Walking a nanobody across an acidic patch on a DUF5615 domain protein

The target is a DUF5615 domain-containing protein from the Terrabacteria group, and the sequence shown may be one domain of it. The binder is a nanobody, a single antibody domain that usually meets its target through three loops, CDR1, CDR2 and CDR3. Residues are numbered sequentially along each chain as shown, not by an antibody scheme.

Target sequence: MRLLLDEHFSTAIAEQLRKRGHDVIAAAALAELRHRDDAEVLVWATAQRRVVVTEDAADYLVLHEQYLSRGLRHRGIVLTSARRFPRSRAGIGRLVRALDGLLKSRPADDSLVADVLWL

Starting design: EVQLVESGGGLVQAGGSLRLSCAASGRTVSILQYGWFRQAPGKERTFVARIKVRSGRTYYADSVKGRFTISRDNAKNTVYLQMNSLKPEDTAIYYCAAKSLRSIGSDYDYWGQGTQVTVSS

This is the structural model for those sequences.
Amino acid sequence: MRLLLDEHFSTAIAEQLRKRGHDVIAAAALAELRHRDDAEVLVWATAQRRVVVTEDAADYLVLHEQYLSRGLRHRGIVLTSARRFPRSRAGIGRLVRALDGLLKSRPADDSLVADVLWL
Amino acid sequence: EVQLVESGGGLVQAGGSLRLSCAASGRTVSILQYGWFRQAPGKERTFVARIKVRSGRTYYADSVKGRFTISRDNAKNTVYLQMNSLKPEDTAIYYCAAKSLRSIGSDYDYWGQGTQVTVSS
């Protein structure tokens, strides 16, 4: 799988996952995604064959339901929470390890097509 | 349905401040986010700022980042735009908008009438 981290994730998280051999980019590092709303980010990620990782569960679940109702397919949505992965050094480390585990267990690019996963 | 009413616009000198308010009323559908947009004479409407209702996360256009602050009062169903260090290029009609569960794509469902902001040099 190839990931796109929502713009509120640190670019350092993407860098650490790339050092572990994964194809991960952060929306915060991309000028074309700056200030885009969630619908635009999901369209972009789908065109780039990337799974979106986000803390914005309510917003992305609405988009997921809209995709299903319209017969559209995204490449996947991974939901996280600040409660489980706080923005501390330890919480960032836990997030990196959890995403590394997910990526290793699901190597195929289509593993989460049209699906939503809670990390 | 939702009704949005902006207030707080006016004339201000460059370097000054204004606070815009957007009161939301008449609701039977959940709102996911609010936004502020602006339209200068002869220009298209452009994004200024938005706030997600549940997370409280805020987003800003590059032209206003560090000068403008969007916020929300949960108890009053009111969204604010604090505008500091105003420049003549900030002159526009400012619109409040809301995106509901029923919104498709990036479209906002509900729009206010707008409030004029004029920044003089």

In the starting model, CDR2 did much of the work. The binder's Lys52 and Arg57 formed salt bridges with acidic target residues, Lys52 with Asp38 and Asp56, Arg57 with Glu55 and Asp56. The side chain of Arg50 hydrogen-bonded to the target's backbone at His35 and Arg36, while Tyr59 lay against Glu7 and His8. From the framework, Phe47 rested on His35. CDR3 added a salt bridge from Lys99 to Asp37, and CDR1 placed Leu32 on Val62. Everything here, structures and effects on binding alike, was computed from models and has not been tested by experiment. Each step below tried its edits on the current lead, the best design up to that point.

Step 1. The edit was p.Tyr59Phe/p.Gly105Arg, made on the starting design. Tyr59, in CDR2, packed against the target's Glu7 and His8; Gly105, in CDR3, only grazed Ala39 and Gln66. The pair was predicted to destabilize the complex, so the starting design remained the current lead. The variant's modelled placement was too uncertain to read new contacts from. Phenylalanine keeps the ring but loses the polar hydroxyl, which may have mattered beside Glu7 and His8, though the arginine could equally be to blame.

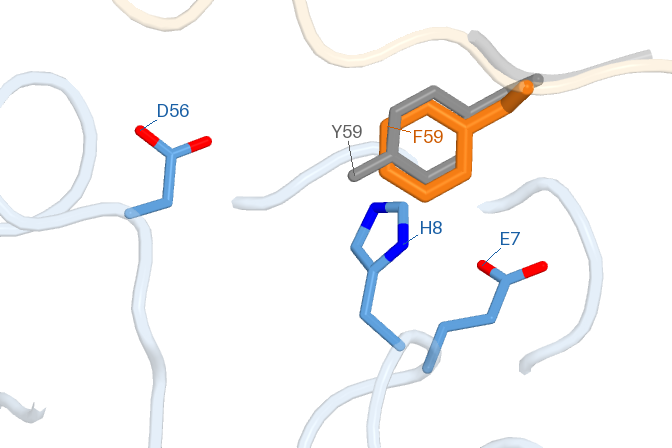
Close-up of p.Tyr59Phe, with the old side chain in gray, the new one in orange and the target's Glu7, His8 and Asp56 in blue. Dashes in these pictures mark polar contacts in a single prediction; the description keeps to bonds found in a majority of the models.

Step 2. Next came p.Arg57Ser/p.Ser106Asn. Arg57, in CDR2, packed on the target's His8 and Glu55 and formed salt bridges with Glu55 and Asp56, despite sitting near the like-charged Arg87. Ser106, in CDR3, packed on Glu40. The calculation strongly disfavored this pair, and the lead did not change. No reliable pose came back, but serine carries no charge and cannot replace those salt bridges, a likely part of the loss.

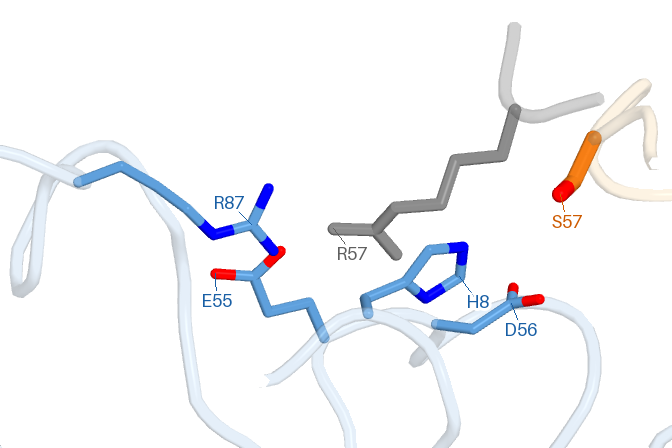
Close-up of p.Arg57Ser near the target's His8, Glu55, Asp56 and Arg87.

Step 3. Two CDR3 serines were changed together in p.Ser103Asn/p.Ser106Pro. The backbone of Ser103 hydrogen-bonded to the target's Gln66, and Ser106 packed on Glu40. The double variant ranked lower than the current lead, which was kept. With its docking unclear, the contacts do not explain the result, and neither edit can be singled out.

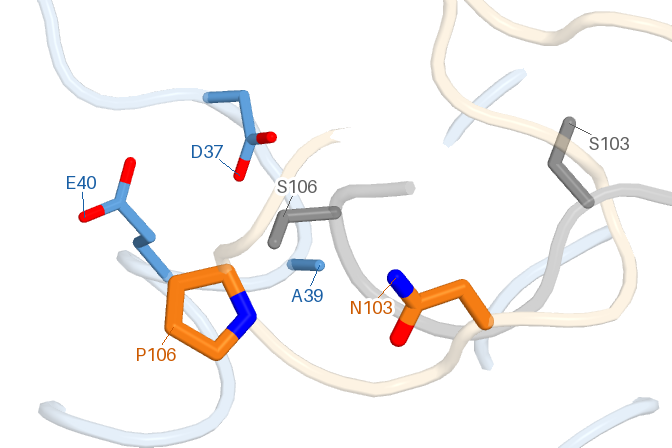
Close-up of p.Ser103Asn/p.Ser106Pro near the target's Asp37, Ala39 and Glu40.

Step 4. Position 59 was edited again, in p.Tyr59Glu/p.Gly105Gln. As before, Tyr59 packed on Glu7 and His8, and Gly105 made only slight contact with Ala39 and Gln66. This combination too was disfavored by the calculation, leaving the lead in place. The model could not settle how the variant sits. A plausible reason is charge: glutamate would bring a negative group close to the target's own Glu7.

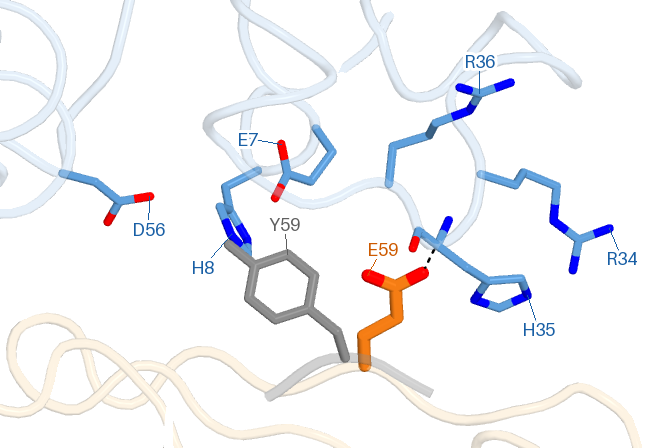
Close-up of p.Tyr59Glu near the target's Glu7, His8, Arg34, His35, Arg36 and Asp56.

Step 5. The edit p.Gln33Arg/p.Arg54Ser added a positive charge in CDR1 and removed one in CDR2. Gln33 lightly touched the target's Asp37, and Arg54 packed on Ala58. The complex was predicted to be less stable, and the lead stood. New contacts could not be assigned with confidence. An arginine near Asp37 sounds attractive, so the loss of Arg54's long side chain may have outweighed it, but the two effects were not separated.

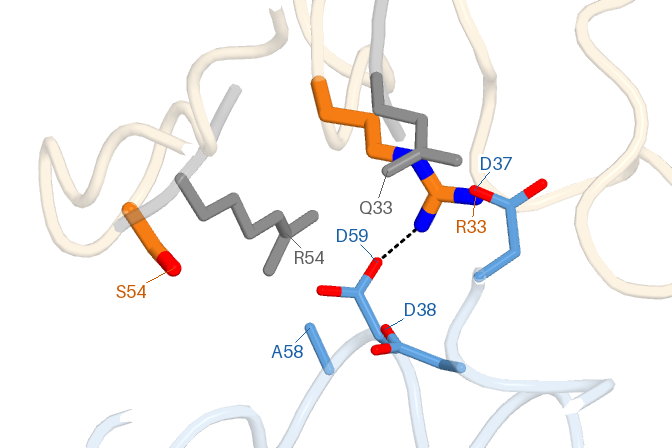
Close-up of p.Gln33Arg/p.Arg54Ser near the target's Asp37, Asp38, Ala58 and Asp59.

Step 6. In p.Arg57Asn/p.Ser106Asn, asparagine took both places. Arg57 held its salt bridges to the target's Glu55 and Asp56, and Ser106 its packing on Glu40. The variant ranked far lower, and the lead was unchanged. Its pose was not dependable. Asparagine is polar but neutral, so the missing positive charge at 57 is again the likelier cause.

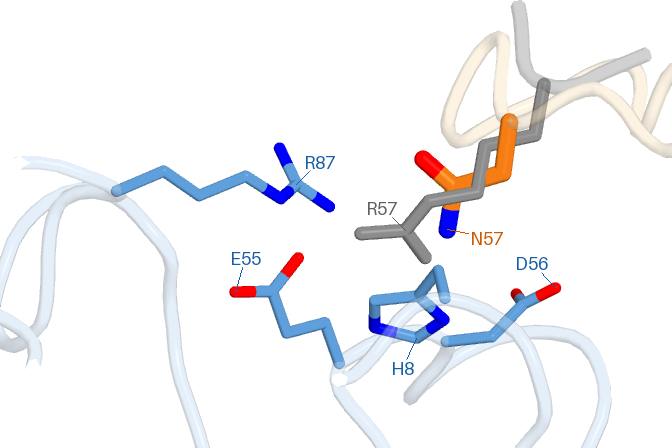
Close-up of p.Arg57Asn near the target's His8, Glu55, Asp56 and Arg87.

Step 7. The edit p.Arg57Asn/p.Ser106His kept asparagine at 57 and placed histidine at 106. The residues replaced were the same: Arg57, bridging to the target's Glu55 and Asp56, and Ser106, against Glu40. A large predicted destabilization followed, and the lead held. Once more the model gave no trustworthy placement. The outcome fits the loss of charge at 57, although position 106 changed each time as well.

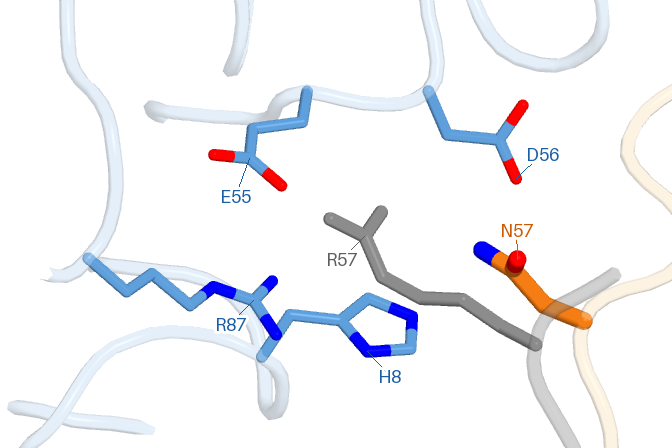
Close-up of p.Arg57Asn, from the variant that also carries p.Ser106His, near the target's His8, Glu55, Asp56 and Arg87.

Step 8. A single edit, p.Arg50Asn, came next. Arg50, in CDR2, used its side chain to hydrogen-bond to the target's backbone at His35 and Arg36. The calculation disfavored the change heavily, and the lead stayed put. Here the loss belongs to one residue. No new contacts could be read, but asparagine is shorter and uncharged, and probably could not reach the same backbone.

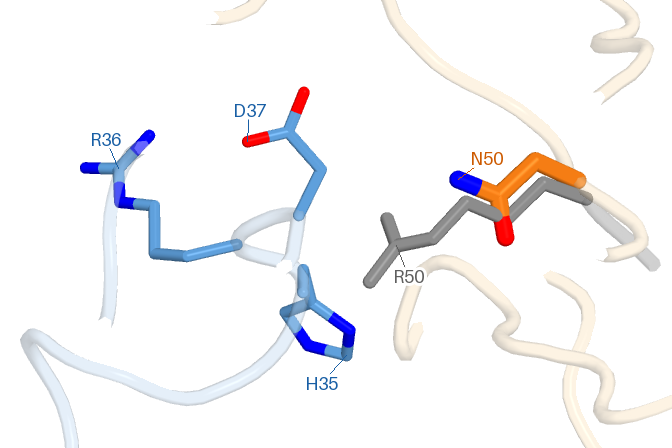
Close-up of p.Arg50Asn near the target's His35, Arg36 and Asp37.

Step 9. The edit p.Ser103Gly/p.Ser106Arg returned to the CDR3 serines. Ser103 contributed a backbone hydrogen bond to the target's Gln66, and Ser106 packed on Glu40. The pair ranked lower, so the lead was retained. An arginine facing Glu40 might have been expected to help by charge; without a reliable pose, the contacts do not say why it did not.

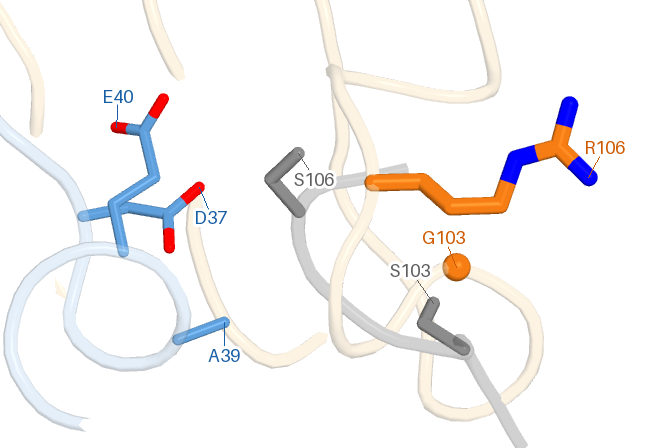
Close-up of p.Ser103Gly/p.Ser106Arg near the target's Asp37, Ala39 and Glu40.

Step 10. Two aromatic rings were introduced in p.Ser55Phe/p.Gly105Trp. Ser55, in CDR2, brushed against the target's Asp56, and Gly105 touched Ala39 and Gln66 only lightly. The result was a predicted destabilization, and the lead remained. The variant's fit was uncertain. A greasy phenylalanine is a poor partner for a charged aspartate, which may account for some of the loss; tryptophan's share is unknown.

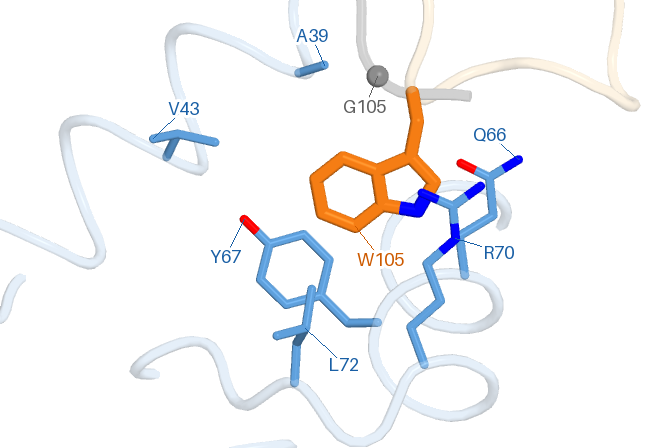
Close-up of p.Gly105Trp near the target's Ala39, Val43, Gln66, Tyr67, Arg70 and Leu72.

Step 11. The single edit p.Leu101Ile swapped one greasy CDR3 side chain for another of the same size. Leu101 made only passing contact with the target's Val62 and Gln66. This edit was predicted to stabilize the complex, and it was carried forward as the new current lead. Ile101 now packed on Val62, so the likely gain is a steadier greasy contact from a differently branched side chain.

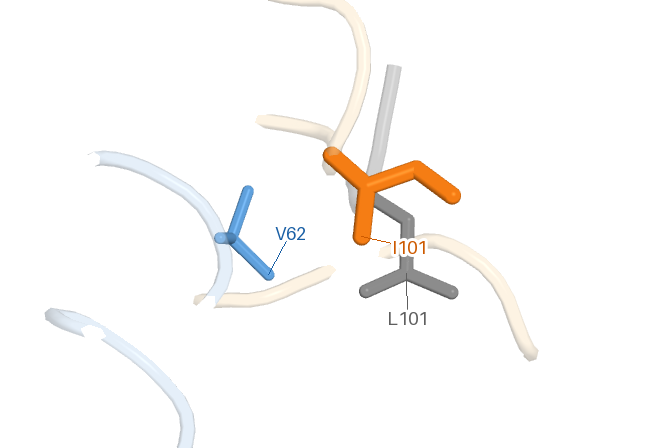
Close-up of p.Leu101Ile near the target's Val62.

Step 12. On that lead, p.Ile31Asp/p.Ile104Leu changed CDR1 and CDR3 together. Ile31 had no steady target contact, and Ile104 only skimmed Arg70. The calculation favored the pair, which became the current lead. Leu104 packed on the target's Tyr67 and Arg70, while Asp31 still touched nothing steadily. Arg54 gained contacts with Asp59, but Leu32 lost its packing on Val62. The new packing at 104 is a reasonable explanation, yet the share due to Asp31 is unresolved.

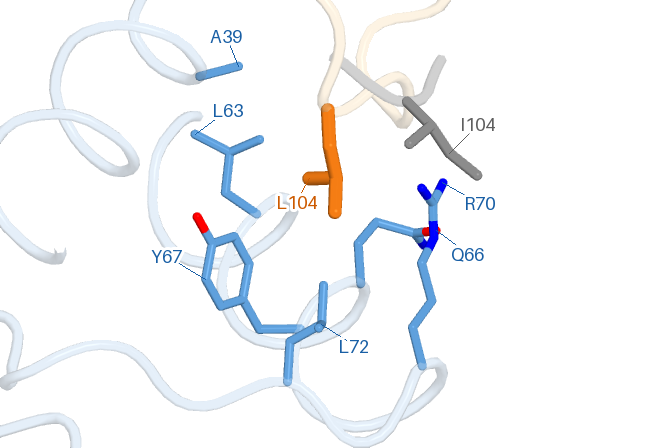
Close-up of p.Ile104Leu near the target's Ala39, Leu63, Gln66, Tyr67, Arg70 and Leu72.

Step 13. The edit was p.Lys99Asn/p.Leu104Tyr, both in CDR3. Lys99 formed a salt bridge with the target's Asp37, and Leu104 packed on Tyr67 and Arg70. The variant ranked far below the lead, which was kept. Its pose was unreliable. Neutral asparagine cannot form the salt bridge, a probable contributor, but tyrosine at 104 may also have cost something.

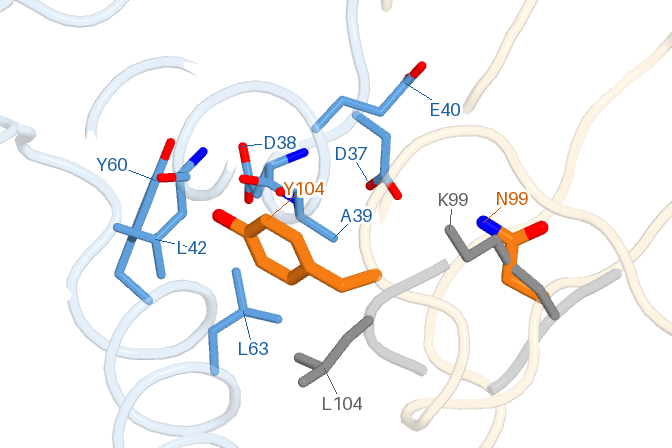
Close-up of p.Lys99Asn/p.Leu104Tyr, laid onto the earlier design's pose, near the target's Asp37, Asp38, Ala39, Glu40, Leu42, Tyr60 and Leu63.

Step 14. Position 55 was edited alone, as p.Ser55Asn. In the current lead, Ser55 packed on the target's Asp56 and hydrogen-bonded to Asp59 through both its backbone and its side chain. The change was disfavored, and the lead stood. Asn55 hydrogen-bonded to Asp56 instead, and Lys52 gained a salt bridge with Asp59. Losing serine's bonds to Asp59 is the likeliest reason, even though other contacts were gained.

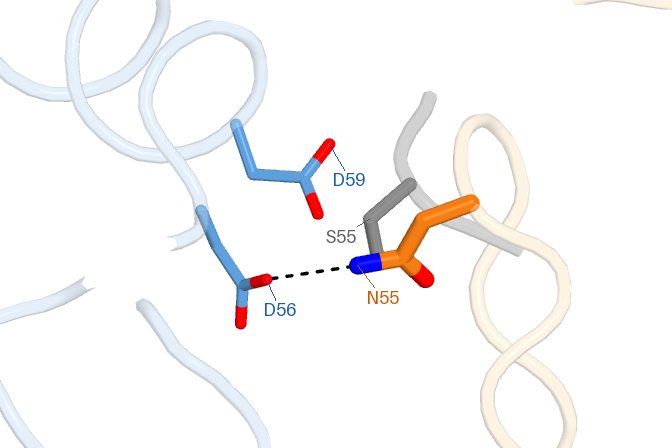
Close-up of p.Ser55Asn near the target's Asp56 and Asp59.

Step 15. The edit p.Gln33Asn shortened a polar CDR1 side chain that only lightly touched the target's Asp37. The variant ranked higher and became the current lead. Asn33 made no steady contact with the target, and Arg54 lost its contacts with Asp59. The contacts therefore do not explain the predicted gain.

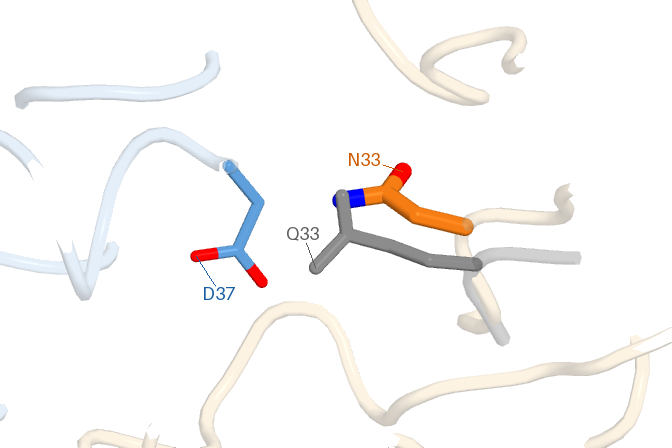
Close-up of p.Gln33Asn near the target's Asp37.

Step 16. Proline returned to CDR3, this time alone, as p.Ser106Pro. Ser106 packed on the target's Glu40. The calculation saw essentially no difference, so the lead was not replaced. Pro106 packed on Glu40 as well, which fits the even result. It also casts some suspicion on p.Ser103Asn in step 3, though the surrounding design had since changed.

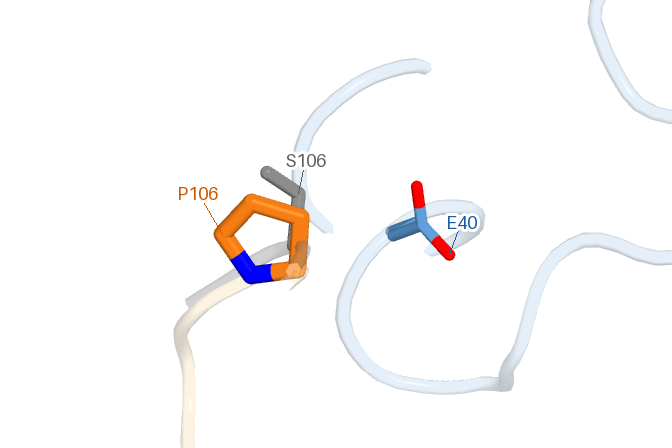
Close-up of p.Ser106Pro near the target's Glu40.

Step 17. The edit p.Gly105Tyr put a large aromatic residue where glycine had only grazed the target's Ala39. Predicted stability was about unchanged, and the lead was kept. Tyr105 reached no further than a light touch on Asp37, and the backbone hydrogen bond from Arg102 to Arg70 disappeared. The new ring apparently found little to hold.

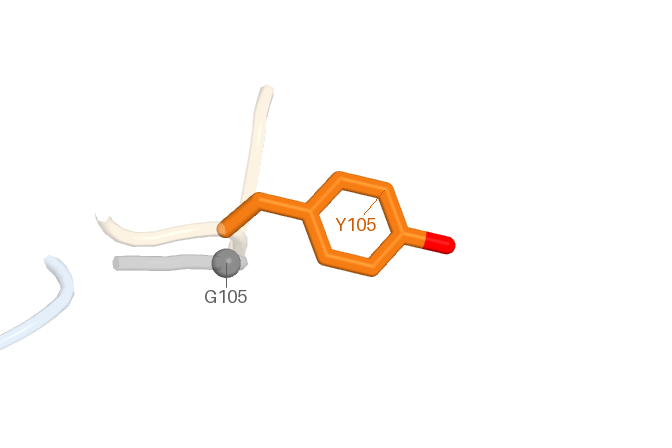
Close-up of p.Gly105Tyr, with no target residue close enough to be drawn.

The best design overall was therefore the lead from step 15, which carries p.Ile31Asp/p.Gln33Asn/p.Leu101Ile/p.Ile104Leu relative to the start. It ranked far higher than the starting design, and its modelled interface is held with moderate confidence.

Final design: EVQLVESGGGLVQAGGSLRLSCAASGRTVSDLNYGWFRQAPGKERTFVARIKVRSGRTYYADSVKGRFTISRDNAKNTVYLQMNSLKPEDTAIYYCAAKSIRSLGSDYDYWGQGTQVTVSS

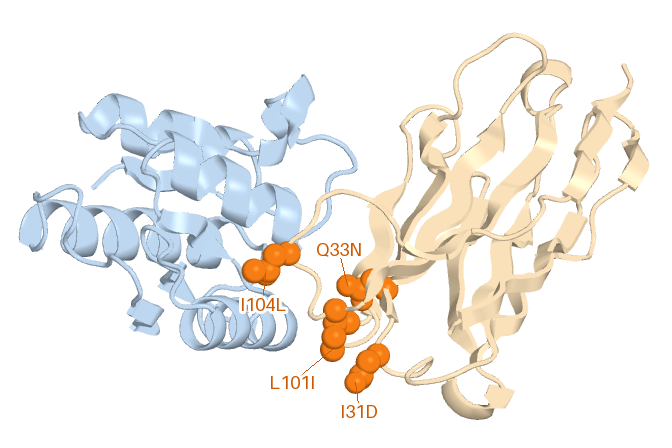
The whole final complex, with the target in pale blue, the binder in pale orange and the side chains that differ from the start as orange spheres.

What the predictions favor is a binder that answers this target's acidic surface with positive charge and its small greasy patch with well-packed aliphatic side chains. In CDR2, Arg50 is the clearest requirement, since changing it alone was costly. Arg57 should probably stay long and positive to meet Glu55 and Asp56; every neutral replacement did badly, though always alongside an edit at 106. Lys52, which bridges to Asp38 and Asp56, was never varied, so its importance is inferred from contacts only. Position 55 favors a small serine, with asparagine ranking lower on its own. Tyr59 is best kept, and an acid there looks especially unsuitable, but both tests were paired with edits at 105. In CDR3, a lysine at 99 suits Asp37, isoleucine at 101 suits Val62, and leucine at 104 suits Tyr67 and Arg70; the evidence at 99 and 104 comes from paired edits. Positions 105 and 106 offer less leverage: tyrosine and proline there, each tested alone, changed little. In CDR1, asparagine at 33 is favored for reasons the contacts do not show, and the value of aspartate at 31 remains open. The main things to avoid are giving up positive charge opposite the target's acids and placing greasy or negative side chains beside them.